The target is a bacterial DUF493 domain-containing protein: MDEKKLNQLKAVLDETMEWPSPYVFKFIVPVDQKESLIALVGDADVSFRPSKKGNYMSITVKKHLQSSEDVITIYLRVSSIEGIISL

The starting design is a nanobody, numbered sequentially like the target: QVQLVEYGGGSVQAGGYLRLSCVASGSTSSISIMGWYRQAPGKERELVASITNDGVPSYADSVKGRFTISRDNAKNTVYLQMNSLKPEDTAVYYCAAVTRGPEYTLYWGQGTQVTVSS

Folding the sequences together gives this model.
Amino acid sequence: MDEKKLNQLKAVLDETMEWPSPYVFKFIVPVDQKESLIALVGDADVSFRPSKKGNYMSITVKKHLQSSEDVITIYLRVSSIEGIISL
Amino acid sequence: QVQLVEYGGGSVQAGGYLRLSCVASGSTSSISIMGWYRQAPGKERELVASITNDGVPSYADSVKGRFTISRDNAKNTVYLQMNSLKPEDTAVYYCAAVTRGPEYTLYWGQGTQVTVSS
Repeated sequence: MDEKKLNQLKAVLDETMEWPSPYVFKFIVPVDQKESLIALVGDADVSFRPSKKGNYMSITVKKHLQSSEDVITIYLRVSSIEGIISL
Repeated sequence: QVQLVEYGGGSVQAGGYLRLSCVASGSTSSISIMGWYRQAPGKERELVASITNDGVPSYADSVKGRFTISRDNAKNTVYLQMNSLKPEDTAVYYCAAVTRGPEYTLYWGQGTQVTVSS
């Protein structure tokens, strides 16, 4: 996780969005990490779609956030999940 | 992997109007925010308007009430309706897209000239 890149993302989000705002995350996780992801993202509108082989899940998280800091915080939290891809 | 193409630039008299469009192609599902920047001669590029995937717009103070950003999800197209144009709006207008994710990318179109004569 590149801390400089995350700080640049925060600046772009603050330039281009007004806060608070709904925000959409998309992830791919191993199927056995589904509950871990749900716990880490907290209260949100979550939808799932399993892969063809069933080893992974595509997850869409829609959450009302108070600031760009909350976006960065969620990316940092979920980065602990082995095998996660943040889209 | 995202390509942006602007349309609709041109010359118009002060008080007139123009509508710009930006068509996105490629990995468009990765886009979180689209917007318009402009650059006048001798000035830095500045944000004009932006819109999220969910359709939430934001505007620079200098264009509020005169410009409207909107999107057509079926066409992967973002529009900028520019009303009550002033000579100060003369610039090259660039479409931009910000991708989702911690490794975001910022994509730019080629730009389209808008000229407003008094």

All structures and binding outcomes here come from computer prediction, and none is measured in the laboratory.

What happens when the binder's CDR2 takes two mutations, Ser58 to Asn and Tyr59 to Ile? The design is predicted to bind better and becomes the current lead. Ser58 hydrogen-bonds to the target's Glu18, whereas Asn58 bonds to the backbone of Glu15 and Thr16 and rests against Thr16 and Glu18. Position 59 goes from grazing Glu18 to having no lasting contact, and the binder's Ser50 stops packing against Thr16. An amide suits exposed backbone at the end of a helix, though neither mutation is tested alone.

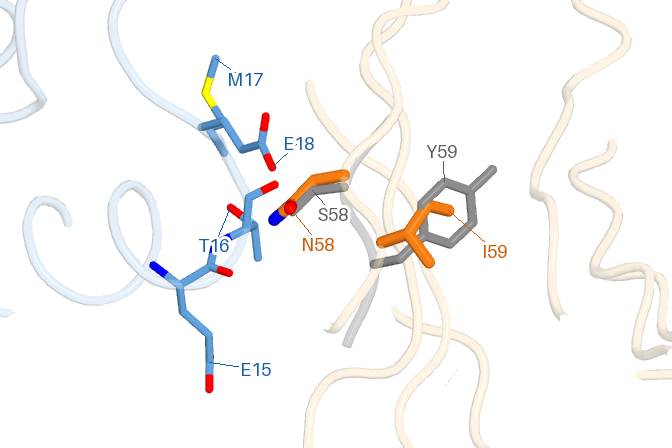
Ser58 to Asn and Tyr59 to Ile, with old side chains in gray, new ones in orange and the target's Glu15, Thr16, Met17 and Glu18 in blue. Only one of the repeated predictions is pictured each time, with dashes for its possible hydrogen bonds; the text follows the consensus of the predictions, so the two can differ.

How does that lead respond to Val98 to Leu and Arg100 to Met in CDR3? A large loss is predicted, and both are dropped. Leu98 adds the target's Leu9 to the existing Val12 contact, but Met100 turns toward Leu9 and Tyr75, abandoning arginine's partners Phe25, Lys26 and Leu87. The binder's Tyr104 also loses its backbone bond to Lys5 and its contact with Val12. New contacts, including a salt bridge from the binder's Glu103 to Lys5, apparently cannot compensate.

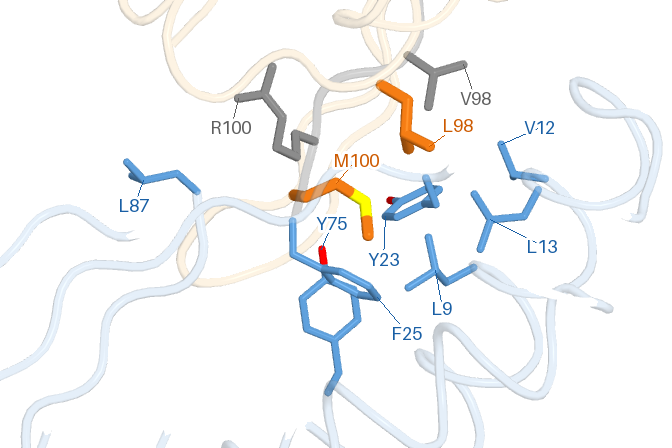
Val98 to Leu and Arg100 to Met, with target residues including Leu9, Val12, Phe25, Tyr75 and Leu87.

What about Ile33 to Met in CDR1 together with Ser50 to His in CDR2? This design is predicted to bind far worse. In the lead, Ile33 lies against the target's Thr16 and Met17, and Ser50 hydrogen-bonds to the Thr16 backbone. Longer or bulkier side chains may crowd this shared spot, but the variant has no reliable placement on the target to confirm it.

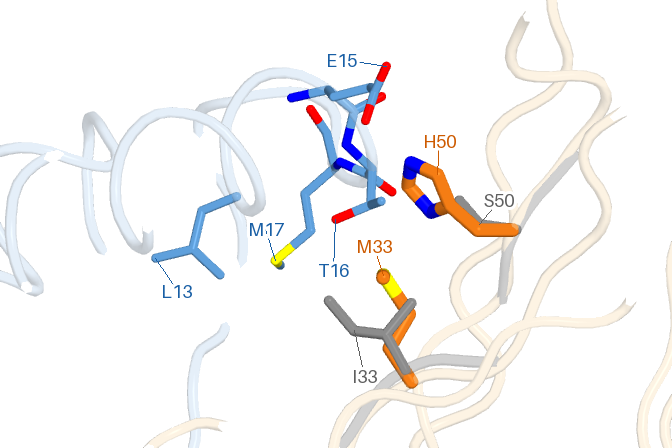
Ile33 to Met and Ser50 to His, laid onto the earlier pose beside the target's Leu13, Glu15, Thr16 and Met17.

Next, how do Glu103 to Tyr and Tyr104 to Lys fare in CDR3? They are predicted to be strongly deleterious. Glu103 only brushes the target's Lys5, but Tyr104 covers Lys5, Gln8, Leu9 and Val12 along a helix and bonds to Lys5 through its backbone. The variant's binding geometry is uncertain. Plausibly, lysine replaces a broad ring poorly and brings an unwelcome positive charge near Lys5.

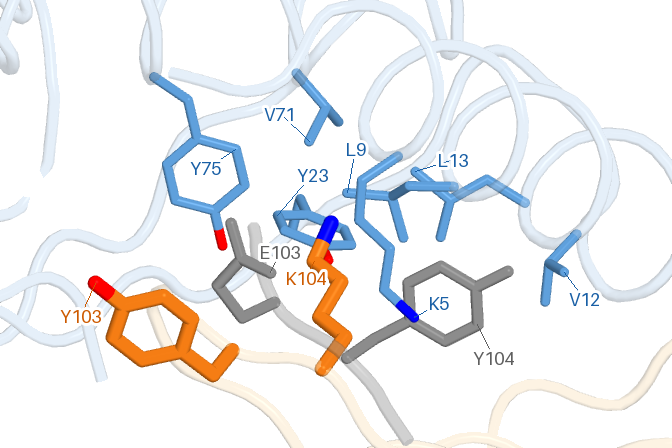
Glu103 to Tyr and Tyr104 to Lys, overlaid on the earlier pose near the target's Lys5, Leu9, Val12 and Tyr75.

Where do Asn58 to Arg in CDR2 and Gly101 to Pro in CDR3 take the design? The prediction is a large loss, with no dependable pose. Arg58 replaces the short amide that bonds to the target's Glu15 and Thr16 backbone. Gly101 uses its own backbone to bond to the target's Tyr75, and proline both restricts the backbone and removes its NH. Either change could be responsible.

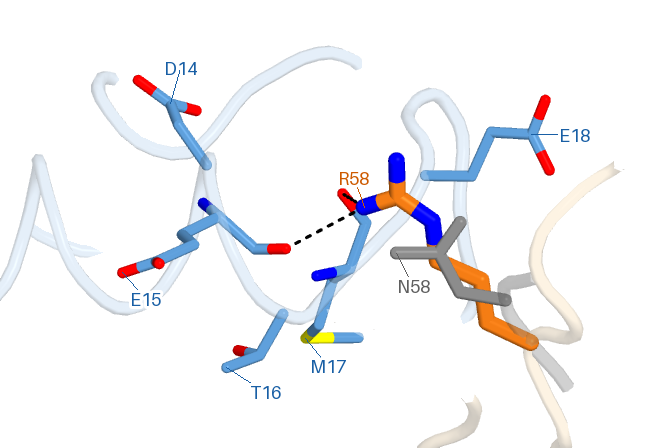
Asn58 to Arg, with the target's Asp14 through Glu18.

What if CDR3 carries Arg100 to Pro and Glu103 to Ile? The pair is predicted to impair binding severely, and the nanobody finds no convincing position. Glu103 has little contact to lose, while Arg100 stretches across the target's Phe25, Lys26 and Leu87. Proline lacks that reach and may reshape the loop, making it the likelier cause.

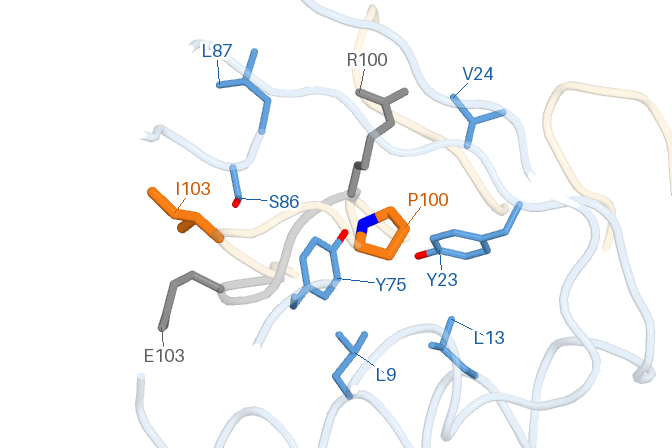
Arg100 to Pro and Glu103 to Ile, placed on the earlier pose with target residues including Leu9, Tyr23, Val24, Tyr75 and Leu87.

How does Tyr104 to Trp, alone in CDR3, compare? It is predicted to improve binding, and this design becomes the current lead. Trp104 keeps the backbone bond to the target's Lys5 and the packing along Lys5, Gln8, Leu9 and Val12. It adds a hydrogen bond from its side chain to the Lys5 backbone. The indole seems well suited here, offering both a wide face for the helix and an NH donor.

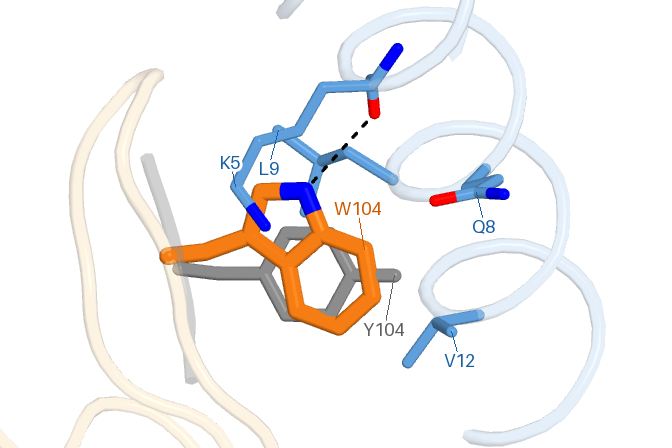
Tyr104 to Trp against the target's Lys5, Gln8, Leu9 and Val12.

With Trp104 in place, what comes of Ser50 to Asp and Gly101 to Leu? The design is predicted to bind much worse, and its pose is unresolved. Ser50 bonds to the target's Thr16 backbone, and aspartate would normally be unable to donate such a bond. In this lead, Gly101 makes backbone bonds to both Tyr75 and the target's last residue, Leu87, a close approach that may leave no room for leucine.

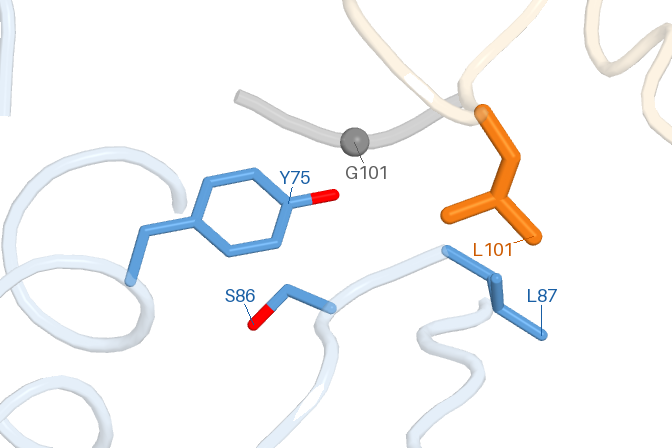
Gly101 to Leu, set on the earlier pose beside the target's Tyr75, Ser86 and Leu87.

What is the effect of Arg100 to Tyr combined with Trp104 to Tyr? A large loss is predicted. Tyr100 still meets the target's Lys26 and Leu87 but exchanges Phe25 for Val24. Tyr104 keeps the helix packing and gives up tryptophan's extra bond to the Lys5 backbone. Since this undoes an earlier predicted gain, position 100 cannot take all the blame.

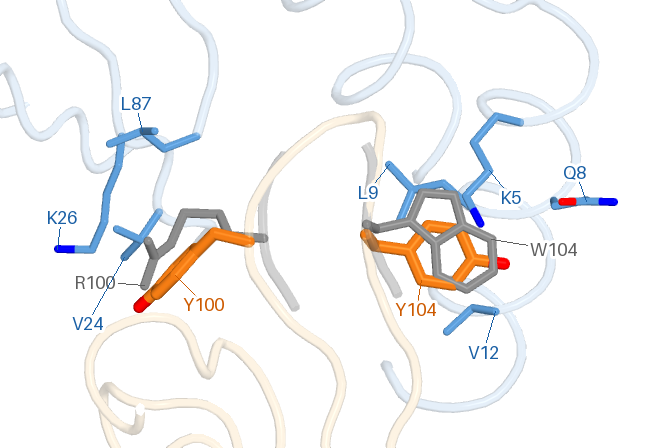
Arg100 to Tyr and Trp104 to Tyr, with the target's Lys5, Gln8, Leu9, Val12, Val24, Lys26 and Leu87.

What does Ser32 to Tyr do by itself in CDR1? It is predicted to be strongly deleterious and is not kept. Ser32 has no persistent contact with the target, so no obvious interaction is sacrificed, yet the variant cannot be placed with confidence. The contacts do not explain this result.

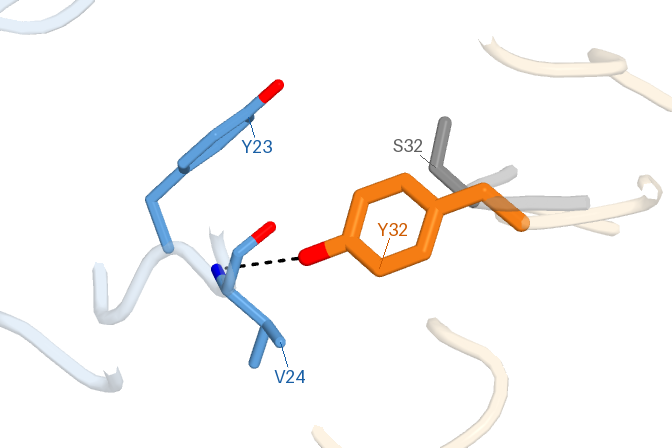
Ser32 to Tyr near the target's Tyr23 and Val24.

And how does the lead take Ser50 to Asn with Gly101 to Lys? Binding is predicted to be far worse, without a trustworthy pose. Asparagine can donate a hydrogen bond but is larger than the serine that meets the target's Thr16 backbone. Lysine puts a long, charged chain where glycine bonds to Tyr75 and Leu87. Crowding is possible at either site.

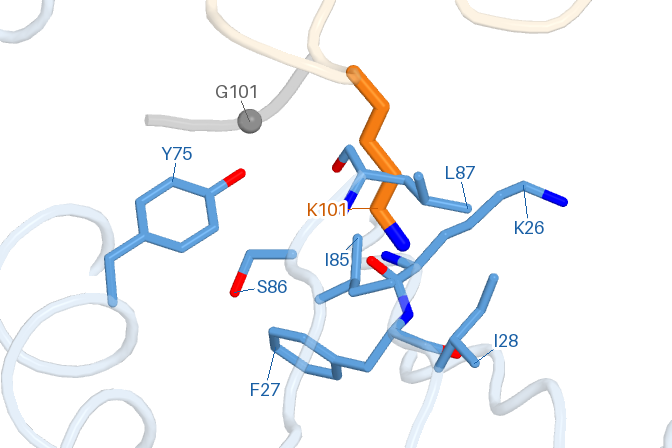
Gly101 to Lys, laid onto the earlier pose among target residues including Lys26, Tyr75, Ser86 and Leu87.

What follows from Gly101 to Ser as the only mutation? It too brings a large predicted loss and leaves the pose undetermined. Even a small side chain is disfavored where the binder's backbone bonds to the target's Tyr75 and Leu87. The loop probably needs glycine's lack of bulk or its unusual backbone angles, which would also fit the designs with proline, leucine and lysine here.

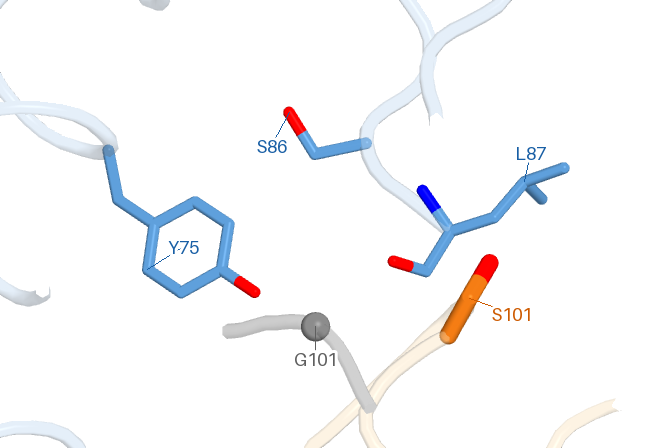
Gly101 to Ser, overlaid on the earlier pose with the target's Tyr75, Ser86 and Leu87.

One position along CDR3, how does Pro102 to Leu fare? It is predicted to impair binding, though less drastically, and the lead stands. Leu102 retains proline's contacts with the target's Met1 and Tyr75 but loses Ser86. The binder's Arg100 also slips off Phe25 and has its positive charge close to that of Lys26. Proline's ring may hold the loop in a shape that positions its neighbors.

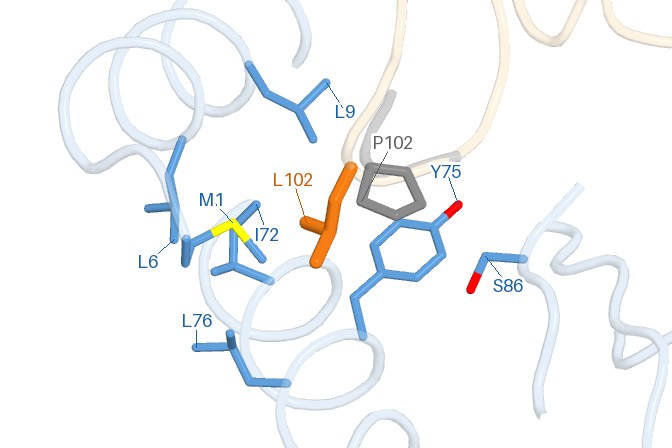
Pro102 to Leu, with target residues including Met1, Leu6, Tyr75 and Ser86.

What happens with Asp54 to Ser in CDR2 and Arg100 to Leu in CDR3? The design is predicted to bind far worse. Asp54 forms a salt bridge with the target's Lys62, whereas uncharged Ser54 merely skims Pro22 and Val24. Leu100 settles against Tyr23 and leaves Phe25, Lys26 and Leu87. Both mutations remove interactions, so their shares of the loss cannot be separated.

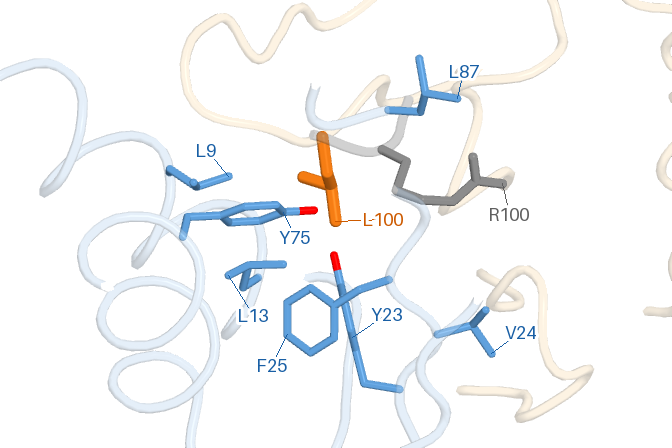
Arg100 to Leu, with target residues including Tyr23, Val24, Phe25 and Leu87.

How about Val56 to Tyr in CDR2 paired with Pro102 to Ala? The result is a large predicted loss, with no clear binding arrangement. Val56 makes only glancing contact with the target's Pro22, and the effect of a ring there is unknown. Alanine offers less surface than proline to Met1, Tyr75 and Ser86 and, like leucine, may loosen the loop.

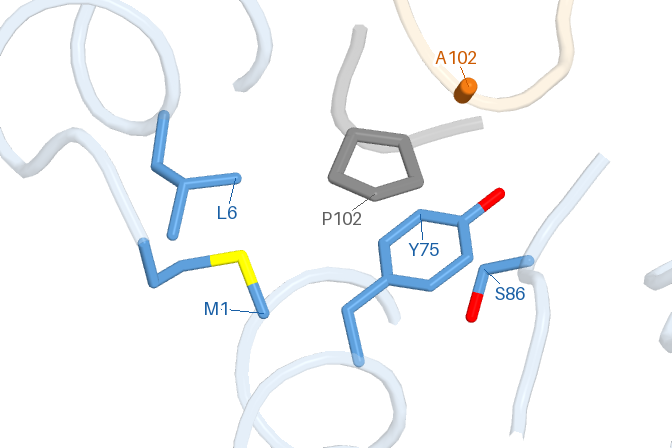
Pro102 to Ala, placed on the earlier pose beside the target's Met1, Leu6, Tyr75 and Ser86.

What does Arg100 to Trp do alone? It is predicted to impair binding greatly. Like tyrosine before it, Trp100 touches the target's Val24, Lys26 and Leu87 but misses Phe25. That modest shift does not fully explain so large an effect. Given the methionine, proline, leucine and tyrosine designs as well, the site seems to prefer arginine's long, flexible chain and polar tip, despite the nearby Lys26.

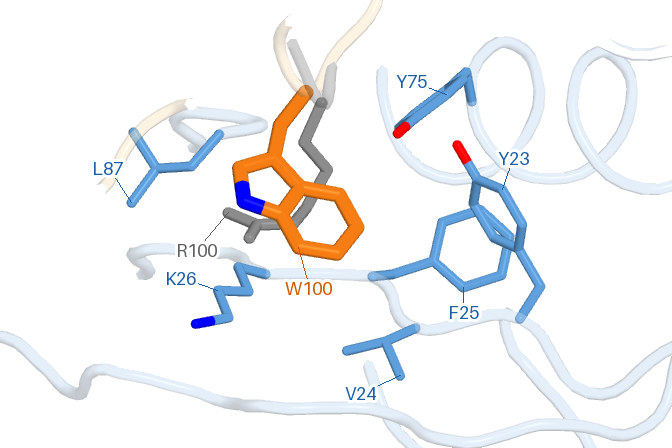
Arg100 to Trp, with the target's Tyr23 through Lys26, Tyr75 and Leu87.

What happens when Ser32 to Tyr in CDR1 comes with Leu106 to Gln in CDR3? The combination is predicted to be beneficial and becomes the current lead. Where serine has no stable contact, Tyr32 lies against the target's Tyr23 and Val24 and hydrogen-bonds to the Val24 backbone, using both ring and hydroxyl on a strand. The binder's Arg100 now bonds to that backbone too, Asp54 packs against Val24, and Asn58 reaches Met17. Gln106 only grazes Val12, which Leu106 does not steadily touch. Since Tyr32 alone gives a large predicted loss on the same lead, its benefit appears to depend on Gln106. The contacts do not reveal why, and Gln106 is never tested alone.

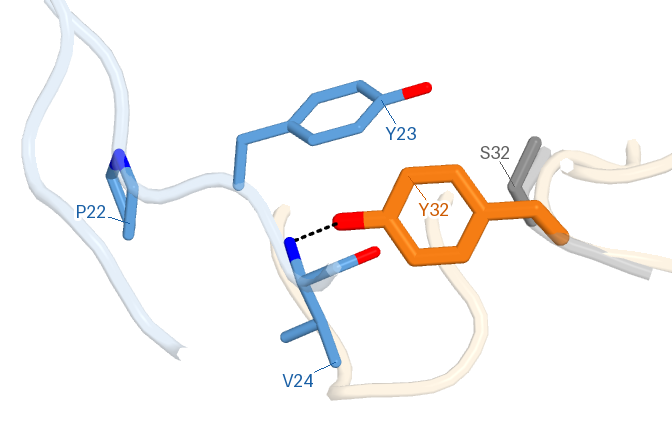
Ser32 to Tyr beside the target's Pro22, Tyr23 and Val24.

This last design is the best overall, with a confidently modelled interface, and is predicted to bind far better than the start. It carries Ser32 to Tyr, Ser58 to Asn, Tyr59 to Ile, Tyr104 to Trp and Leu106 to Gln.

Its sequence is: QVQLVEYGGGSVQAGGYLRLSCVASGSTSSIYIMGWYRQAPGKERELVASITNDGVPNIADSVKGRFTISRDNAKNTVYLQMNSLKPEDTAVYYCAAVTRGPEWTQYWGQGTQVTVSS

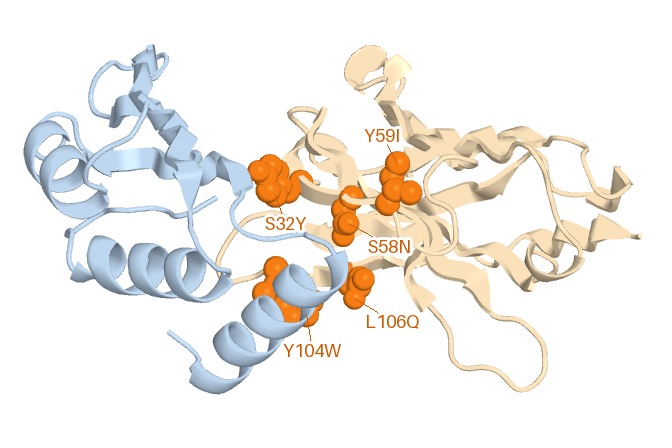
The final complex, with the target in pale blue, the binder in pale orange and side chains that differ from the start as orange spheres.

What, then, does this target want from a binder? Along its helix from Lys5 to Val12, the predictions favor a broad aromatic with a hydrogen-bond donor, Trp104, with Val98 also resting on Val12. Around the target's Glu15 to Met17, they favor compact polar side chains that bond to backbone, Ser50 and Asn58, supported by packing from Ile33 and Thr52 and a bond from the framework's Tyr37 to Glu15. Along the strand from Tyr23 to Lys26, they favor Arg100 and Asp54, plus Tyr32 when Gln106 accompanies it. Against the target's Tyr75, Ser86 and Leu87, they favor a close-fitting loop made by Gly101 and Pro102.

The predictions argue most clearly against adding a side chain at binder position 101, trading Arg100 for a hydrophobic or aromatic residue, replacing Pro102, or introducing Tyr32 alone. Larger residues at 33 and 50, arginine at 58 and lysine at 104 also look unfavorable, though each is seen only alongside another mutation. All three predicted gains keep Arg100, Gly101 and Pro102 intact and add hydrogen bonds to the target's exposed backbone.